# Substitutions in a Minibinder Directed at a Plant TIR Domain

Target, a TIR domain-containing protein from Brassicaceae: MELPRPVRQYDVFLSFRGEDTRKGIVSHLHGAFRRKGIEKIFKDDKTLEIGDSISEEIKEAIHNSKFAVVVISKNYVSSTWCLEELRMIMELHNENLLTAVPVFYNVVPSDVRHQKGTFSLERYGCSRIMLLFSSKKRTMAAKVQKWREALTAVADASGKDLSKW

Starting design, a minibinder of 73 residues: MPSEALRRFAERYLAAPVDDGSRLSDEETQEFLDGLADSDISFEEAMAFLRILGILQFRSEESRERLRAFLAS

Modelled complex:
């Protein structure tokens, strides 16, 4: 007797920075997906970003999505919510539990890969002395390292071979 | 099979003059997405095509080569 296959709640999770993208590319993506017959779409519109971490609803949605379309735009890394979404998405992608599909919107992928320019995470850093005396700062530094890894990984995902088409 | 809209997008993209890396306009992006949505391709194929959009955002000979390879498949 075969175990039933897990029922995925969503076909696509959309991760994006609304400030940059809501009225443009994300609206067009959502419409195109629906026209293609992709109906189970979670659109994480962060109009109310309260608190420091993503909700359990968001975590569950990411975990139960086949694809995560990540629209990376100029102000994406200014949102720790986006960065936490990205971290979770890329961890699942690396485990082959979800397929990440990056869309670089008016940004250069090499800046994302190397965390340069607008993708610098220096705003989240602290001195070595602060790290010695604050466990809270050490916890944040560990998060920032995971965010750097996720940004590099998502930029690498853009180079996947398209010849299979 | 690629839709008529996607074919038209590709023809315009490939015929554009030599370019200094200018970006797709919002109208061109919408045309690509509409063409993809209208094409007779699977959901997974559509997701793979979204990765091409990132490559096409910056016009170059490489992006043209990638689009040509896609059309030839």
């Amino acid at each position: 007797m075969e175990l039933p296959r897990p029922v995925r709640q969503y076909d696509v999770f959309l991760s994006f920075r609304g400030e940059d993208t809501r009225k443009g590319i994300v609206s067009h993506l959502h419409g195109a997906f629906r026209r293609k017959g992709i109906e189970k779409i979670f659109k994480d519109d962060k109009t109310l970003e309260i608190g420091d971490s993503i909700s359990e609803e968001i975590k569950e949605a990411i975990h139960n999505s086949k694809f995560a379309v990540v629209v990376i735009s100029k102000n994406y890394v200014s949102s720790t919510w986006c960065l936490e979404e990205l971290r979770m998405i890329m961890e699942l992608h690396n485990e082959n539990l979800l397929t990440a599909v990056p869309v670089f919107y008016n940004v250069v992928p090499s800046d994302v890969r190397h965390q340069k320019g607008t993708f610098s995470l220096e705003r989240y850093g602290c001195s070595r002395i602060m790290l010695l005396f604050s466990s809270k700062k050490r916890t944040m530094a560990a998060k920032v390292q995971k965010w750097r890894e996720a940004l590099t990984a998502v930029a690498d995902a853009s180079g996947k071979d398209l010849s299979k088409w | 099979m690629p839709s008529e809209a996607l074919r038209r997008f590709a023809e315009r993209y490939l015929a554009a003059p030599v370019d200094d890396g200018s970006r797709l306009s919002d109208e061109e992006t919408q045309e690509f997405l509409d063409g993809l949505a209208d094409s007779d391709i699977s959901f997974e194929e559509a997701m793979a095509f979204l990765r091409i959009l990132g490559i096409l955002q910056f016009r170059s000979e490489e992006s043209r080569e990638r689009l040509r390879a896609f059309l030839a498949s």

The site on the target has a hydrophobic floor that includes Leu29, Phe33, Phe67, Val69 and Val101. A helix bearing His28, Arg35 and Lys36 forms a polar, basic rim, while loops contribute Tyr105, Asn106, Leu162 and Trp165. The binder lays helix 2 along the rim and helix 3 across the floor.

All structures and binding outcomes described here are computed, not measured. Each trial makes one substitution in the current lead, the best design up to that point.

## 1. R23Q

In the model, R23Q leaves the binder about as sticky toward the target as before. Arg23, in a binder loop, rests against target Asn106 and hydrogen-bonds to its backbone. Glutamine keeps the contact but drops the bond, which appears dispensable in this setting. The starting design remains the current lead.

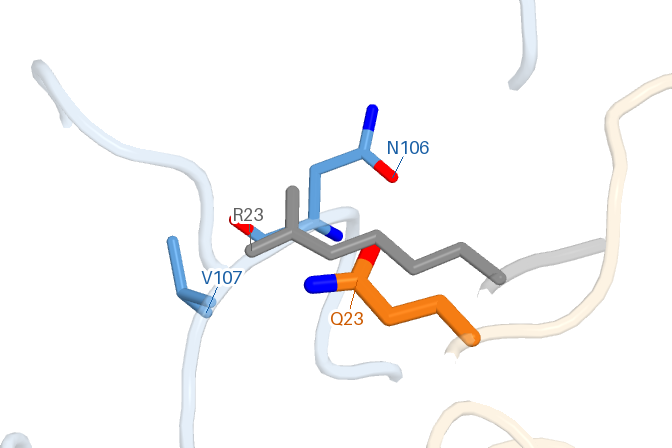
R23Q beside target Asn106 and Val107, with the old side chain in gray, the new one in orange and target residues in blue. Only one of the repeated predictions is pictured each time, with dashes for its possible hydrogen bonds; the text counts only contacts that most of the models share.

## 2. L50H

Once L50H is introduced, the predicted interaction weakens sharply. Leu50, on binder helix 3, sits among target Leu29, Phe33, Val69 and Val101. With histidine there, the binder can no longer be placed reliably on the target. Burying a polar ring among side chains that offer it no hydrogen-bonding partner is the likely cost. Leucine stays.

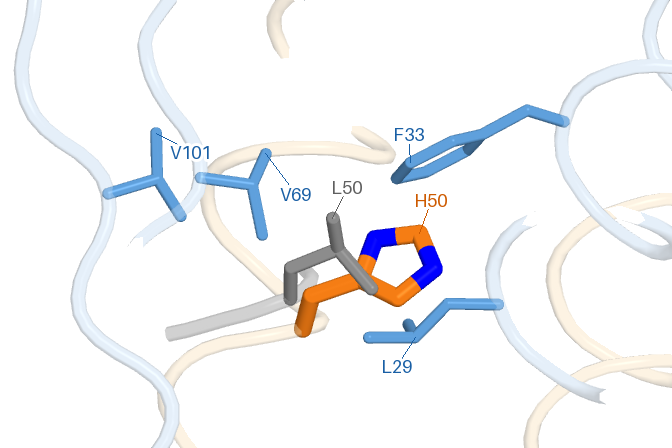
L50H with target Leu29, Phe33, Val69 and Val101.

## 3. S39D

The S39D variant is predicted to bind about as well as the current lead. Binder Ser39, in the loop between helices 2 and 3, makes a backbone hydrogen bond to target Lys36. Aspartate finds no lasting partner despite the basic rim, and binder Phe43 loses touch with target Asp11. Neither loss seems to matter much, and the substitution is not kept.

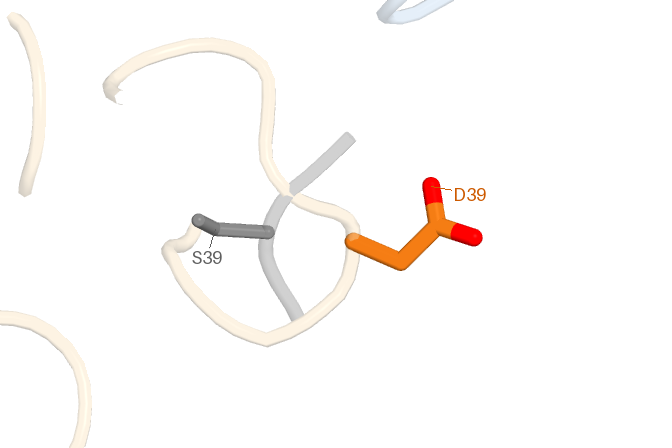
S39D, with no target residue near enough to be drawn.

## 4. G21D

For G21D, the model expects binding to rise. Neither glycine nor aspartate at this binder loop position engages the target steadily, so the effect seems indirect. Elsewhere, binder Asp26 now lies against target His28 and hydrogen-bonds to it, and binder Met47 reaches target Val101. Replacing a flexible glycine may steady the approach to helix 2. This variant becomes the current lead.

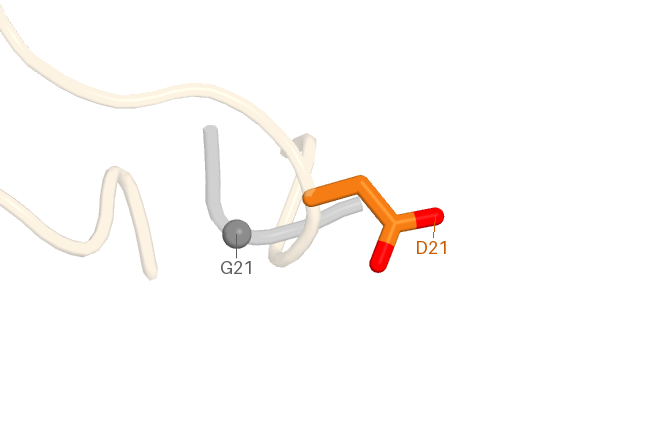
G21D, with the old binder overlaid on the new pose and no target residue close enough to show.

## 5. S39M

S39M makes the binder neither more nor less sticky to any clear degree in the prediction. The backbone hydrogen bond to target Lys36 survives. Other contacts are traded: binder Phe43 gains target Phe33, for example, while binder Leu50 leaves target Leu29 and Val69. Together with S39D, this suggests that the side chain at position 39 matters little. Serine is retained.

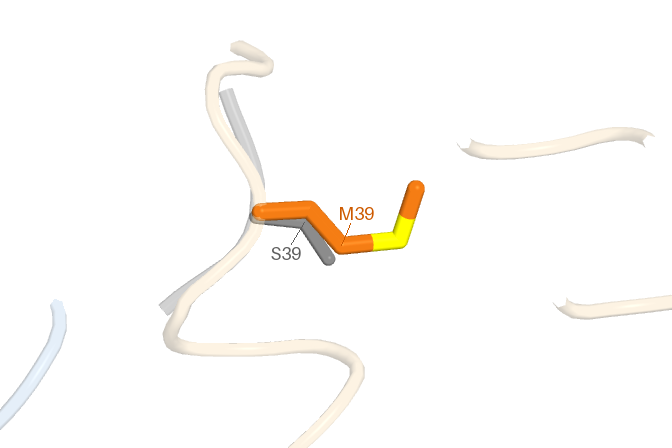
S39M, with no target residue within drawing range.

## 6. A37Q

With A37Q in place, the computed interaction weakens greatly. Ala37, on binder helix 2, fits against target Ala32, Arg35 and Lys36, whereas glutamine touches only Arg35. Farther along the helix, binder Asp26 switches its hydrogen bond from target His28 to Tyr105. The space probably suits a methyl group, and a longer side chain shifts the helix. Alanine stays.

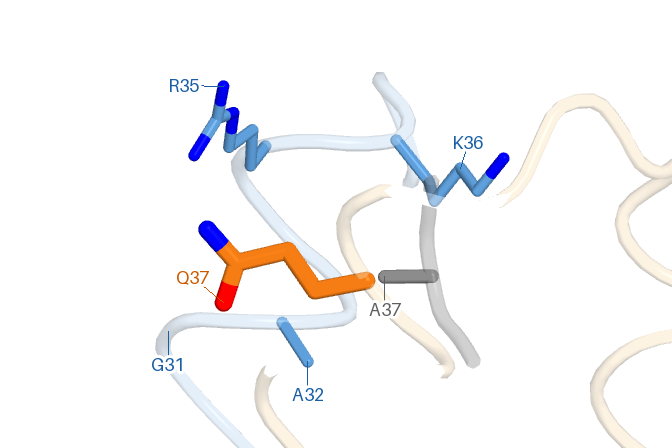
A37Q facing target Gly31, Ala32, Arg35 and Lys36.

## 7. Q57I

The Q57I variant is modelled as a worse binder than the current lead. Gln57, on binder helix 3, contacts target Tyr105 and Asn106 and hydrogen-bonds to the Asn106 backbone. Isoleucine, whose side chain cannot form that bond, keeps only Tyr105. Binder Asp26 and Met47 also lose their hold on target His28 and Val101, respectively. This stretch of target backbone seems to prefer a polar partner, and glutamine is retained.

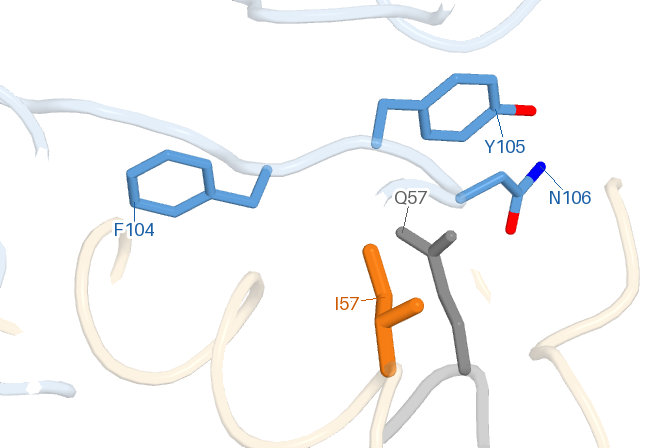
Q57I alongside target Phe104, Tyr105 and Asn106.

## 8. S42Q

For S42Q, binding is expected to hold. Binder Ser42, in the loop just before helix 3, only grazes target Lys36, and glutamine does the same, as befits a peripheral position. A new contact between binder Arg66 and target Ser163 brings no evident benefit. The current lead is unchanged.

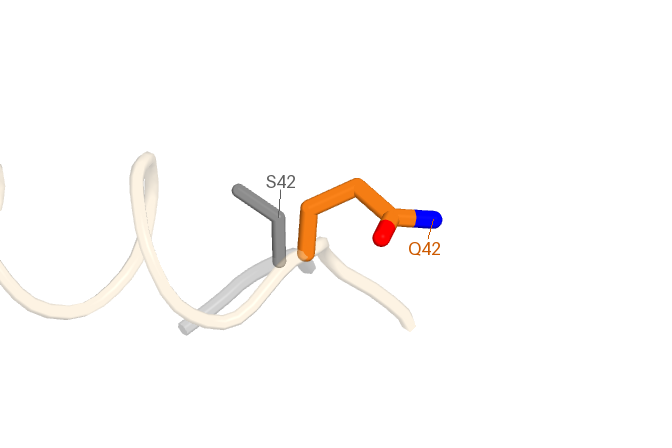
S42Q, with no target residue close enough to appear.

## 9. A37I

A37I renders the modelled binder less sticky toward the target. Isoleucine keeps target Ala32 and Lys36 and adds a backbone hydrogen bond to the latter, but gives up Arg35. Binder Asp26 and Asp34 also sit less closely against target His28 and Arg35, respectively. The penalty is milder than with glutamine, yet both results point to limited room, whether the larger residue is polar or hydrophobic. Alanine again stays.

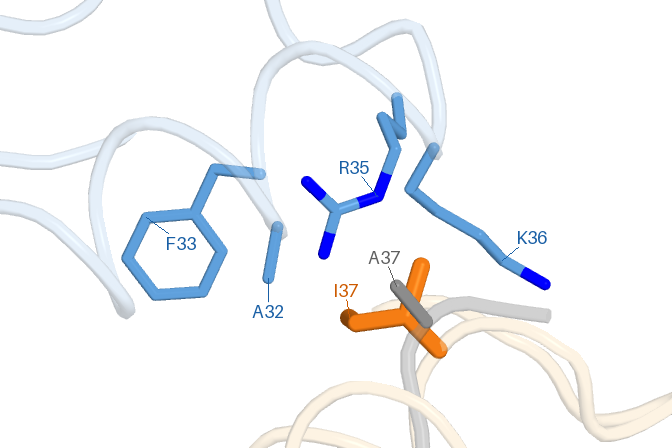
A37I with target Ala32, Phe33, Arg35 and Lys36.

## 10. Q30R

Once Q30R is introduced, the predicted interaction strengthens. Both glutamine and arginine at this position on binder helix 2 lean on target His28, and no other contact changes. The flat guanidinium group may cover the histidine ring better, but the contacts alone do not explain the gain. Q30R joins G21D in the current lead.

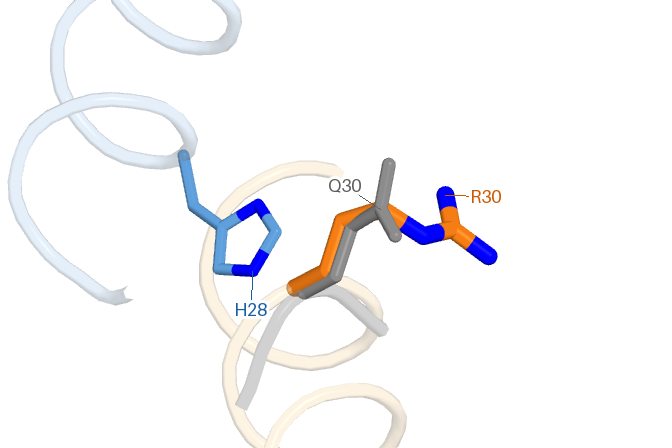
Q30R next to target His28.

## 11. R59F

The R59F variant is predicted to be a far worse binder than the current lead. Position 59, in the binder loop after helix 3, has no persistent target contact with either side chain. Yet helix 2 rearranges its contacts: binder Asp26 trades target His28 for Tyr105, and binder Asp34 loosens against target Arg35 and bonds to His28. An indirect effect on the binder's shape or seating is plausible. Arginine stays.

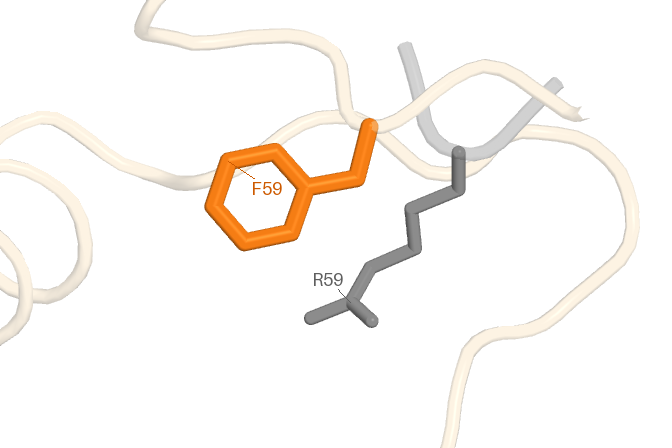
R59F, with the old binder superposed on the new pose and no target residue near enough to draw.

## 12. I55P

For I55P, the model expects affinity to rise. In the current lead, Ile55 on binder helix 3 has no stable target partner, whereas proline meets target Trp165. Binder Leu53 gains target Val103, and binder Gln57 gains contact with target Asn106 and a hydrogen bond to the Phe104 backbone. In exchange, binder Phe49 and Phe70 release Trp165, and binder Ile52 leaves target Leu162.

Proline usually disrupts helices, but here a bend may fit the end of helix 3 to the target, and its ring pairs well with aromatic faces. I55P is carried forward.

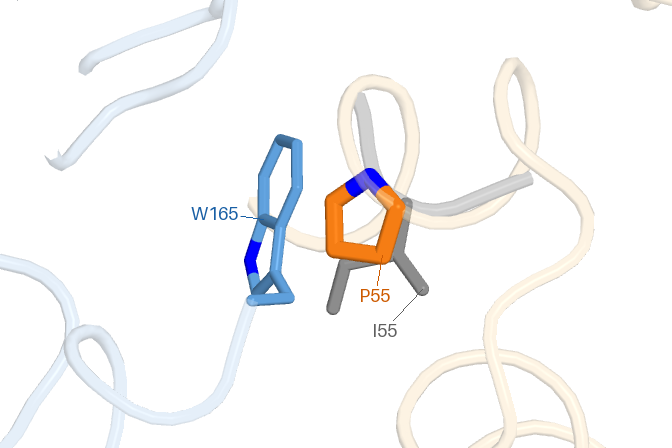
I55P beside target Trp165.

## 13. R23Q

R23Q, now made in a different current lead, renders the binder less sticky in the model. Both side chains merely brush target Asn106. The differences lie on binder helix 3, where Pro55 leaves target Trp165 and Gln57 loses its bond to target Phe104 and its packing against Asn106. New contacts from binder Ala48 and Arg51 apparently do not compensate. A substitution that is neutral in one background can thus be costly in another, and arginine is retained.

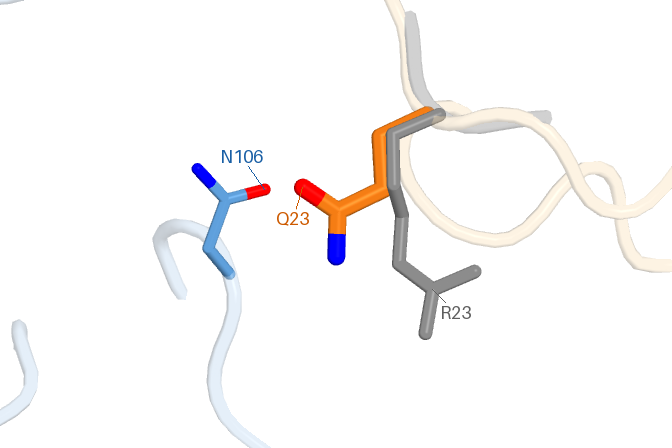
R23Q near target Asn106.

## 14. D34E

With D34E in place, the computed interaction persists essentially unaltered. Glutamate, like aspartate, lies against target Arg35 and forms a salt bridge with it from binder helix 2. Binder Ala37 and Asp38 also draw closer to that arginine, without clear advantage. The long, flexible arginine probably accommodates either acid. The current lead stands.

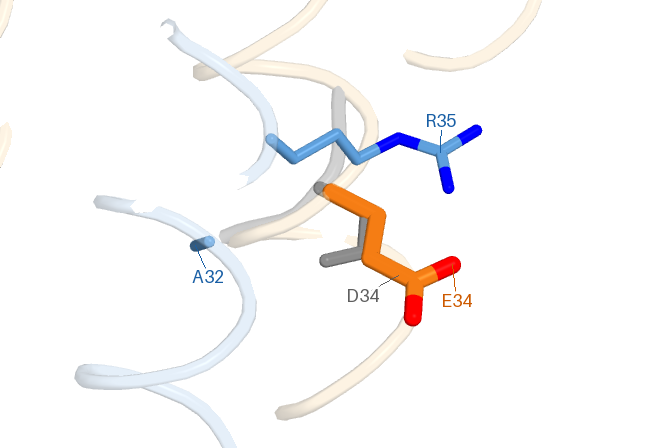
D34E with target Ala32 and Arg35.

## 15. D26N

The D26N variant is predicted to bind less well than the current lead. Asp26, on binder helix 2, touches target His28 and hydrogen-bonds to it, while asparagine only skims target Gly24 and His28. Because the two side chains are nearly the same size and no other contact changes, the charged carboxylate, a stronger hydrogen-bond acceptor, is probably what counts. Aspartate stays.

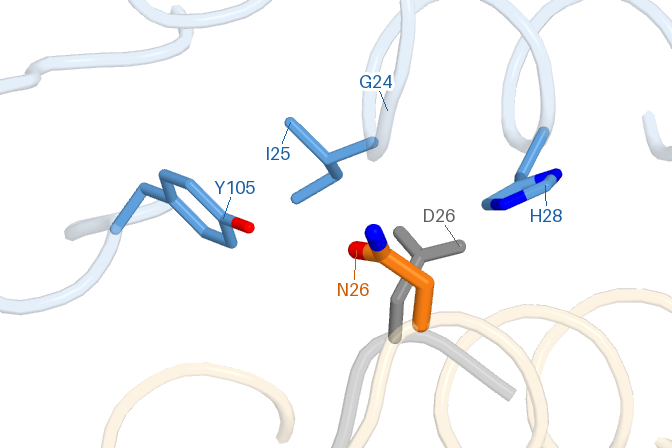
D26N with target Gly24, Ile25, His28 and Tyr105.

## 16. E62M

For E62M, binding is expected to fall steeply. Glu62, on binder helix 4, makes glancing contact with target Asp161, Leu162 and Trp165, and methionine holds none of them. So small a local change hardly explains the drop. Binder Asp26 also loses target His28, and binder Asp34 loosens against target Arg35, suggesting a wider shift in seating. The substitution is discarded.

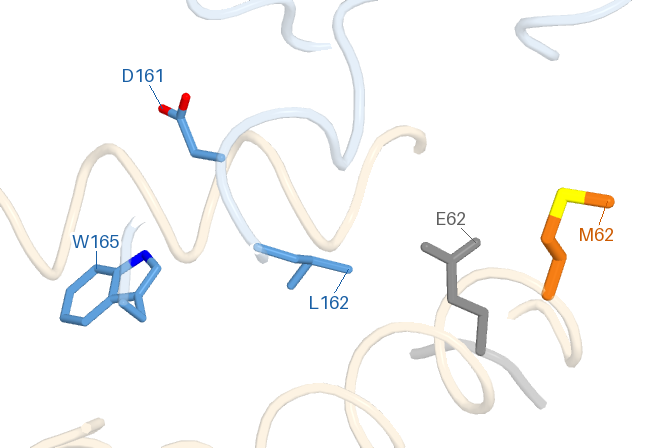
E62M near target Asp161, Leu162 and Trp165.

## The resulting design and what the target favors

The best design carries G21D/Q30R/I55P. It is predicted to bind far better than the starting design, and its interface is modelled with confidence.

Final sequence: MPSEALRRFAERYLAAPVDDDSRLSDEETREFLDGLADSDISFEEAMAFLRILGPLQFRSEESRERLRAFLAS

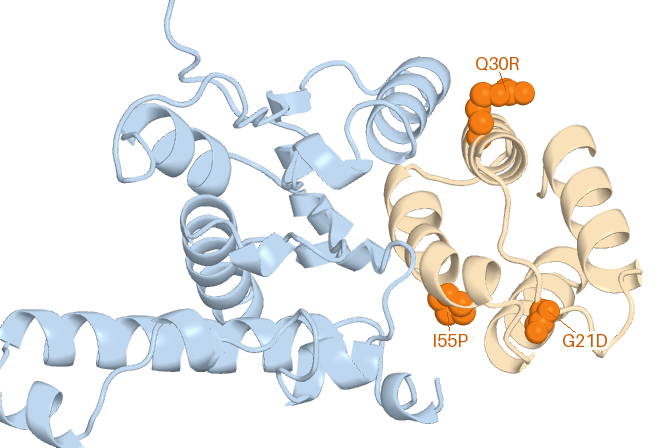
The final complex, with the target in pale blue, the binder in pale orange and the side chains that differ from the start as orange spheres.

Over the target's hydrophobic floor, the predictions favor nonpolar side chains on binder helix 3. Phe43, Met47, Leu50 and Leu53 fill that role, although only Leu50 is tested. Toward the end of the helix, they favor Pro55 against target Trp165 and Gln57 bonded to the backbone of target Phe104 and Asn106, with binder Phe58 covering the adjacent loop.

Along the rim, they favor binder Asp26 and Arg30 at target His28, a residue as small as alanine at binder position 37, and either acid at position 34 to pair with target Arg35. Binder positions 39 and 42 tolerate the replacements tried.

In the binder, the predictions disfavor a polar ring at 50, bulk at 37, an amide at 26 and a hydrophobic replacement at 57. They also favor keeping the charged Asp21, Arg23, Arg59 and Glu62, which make little or no contact with the target but appear to influence how the binder sits on it.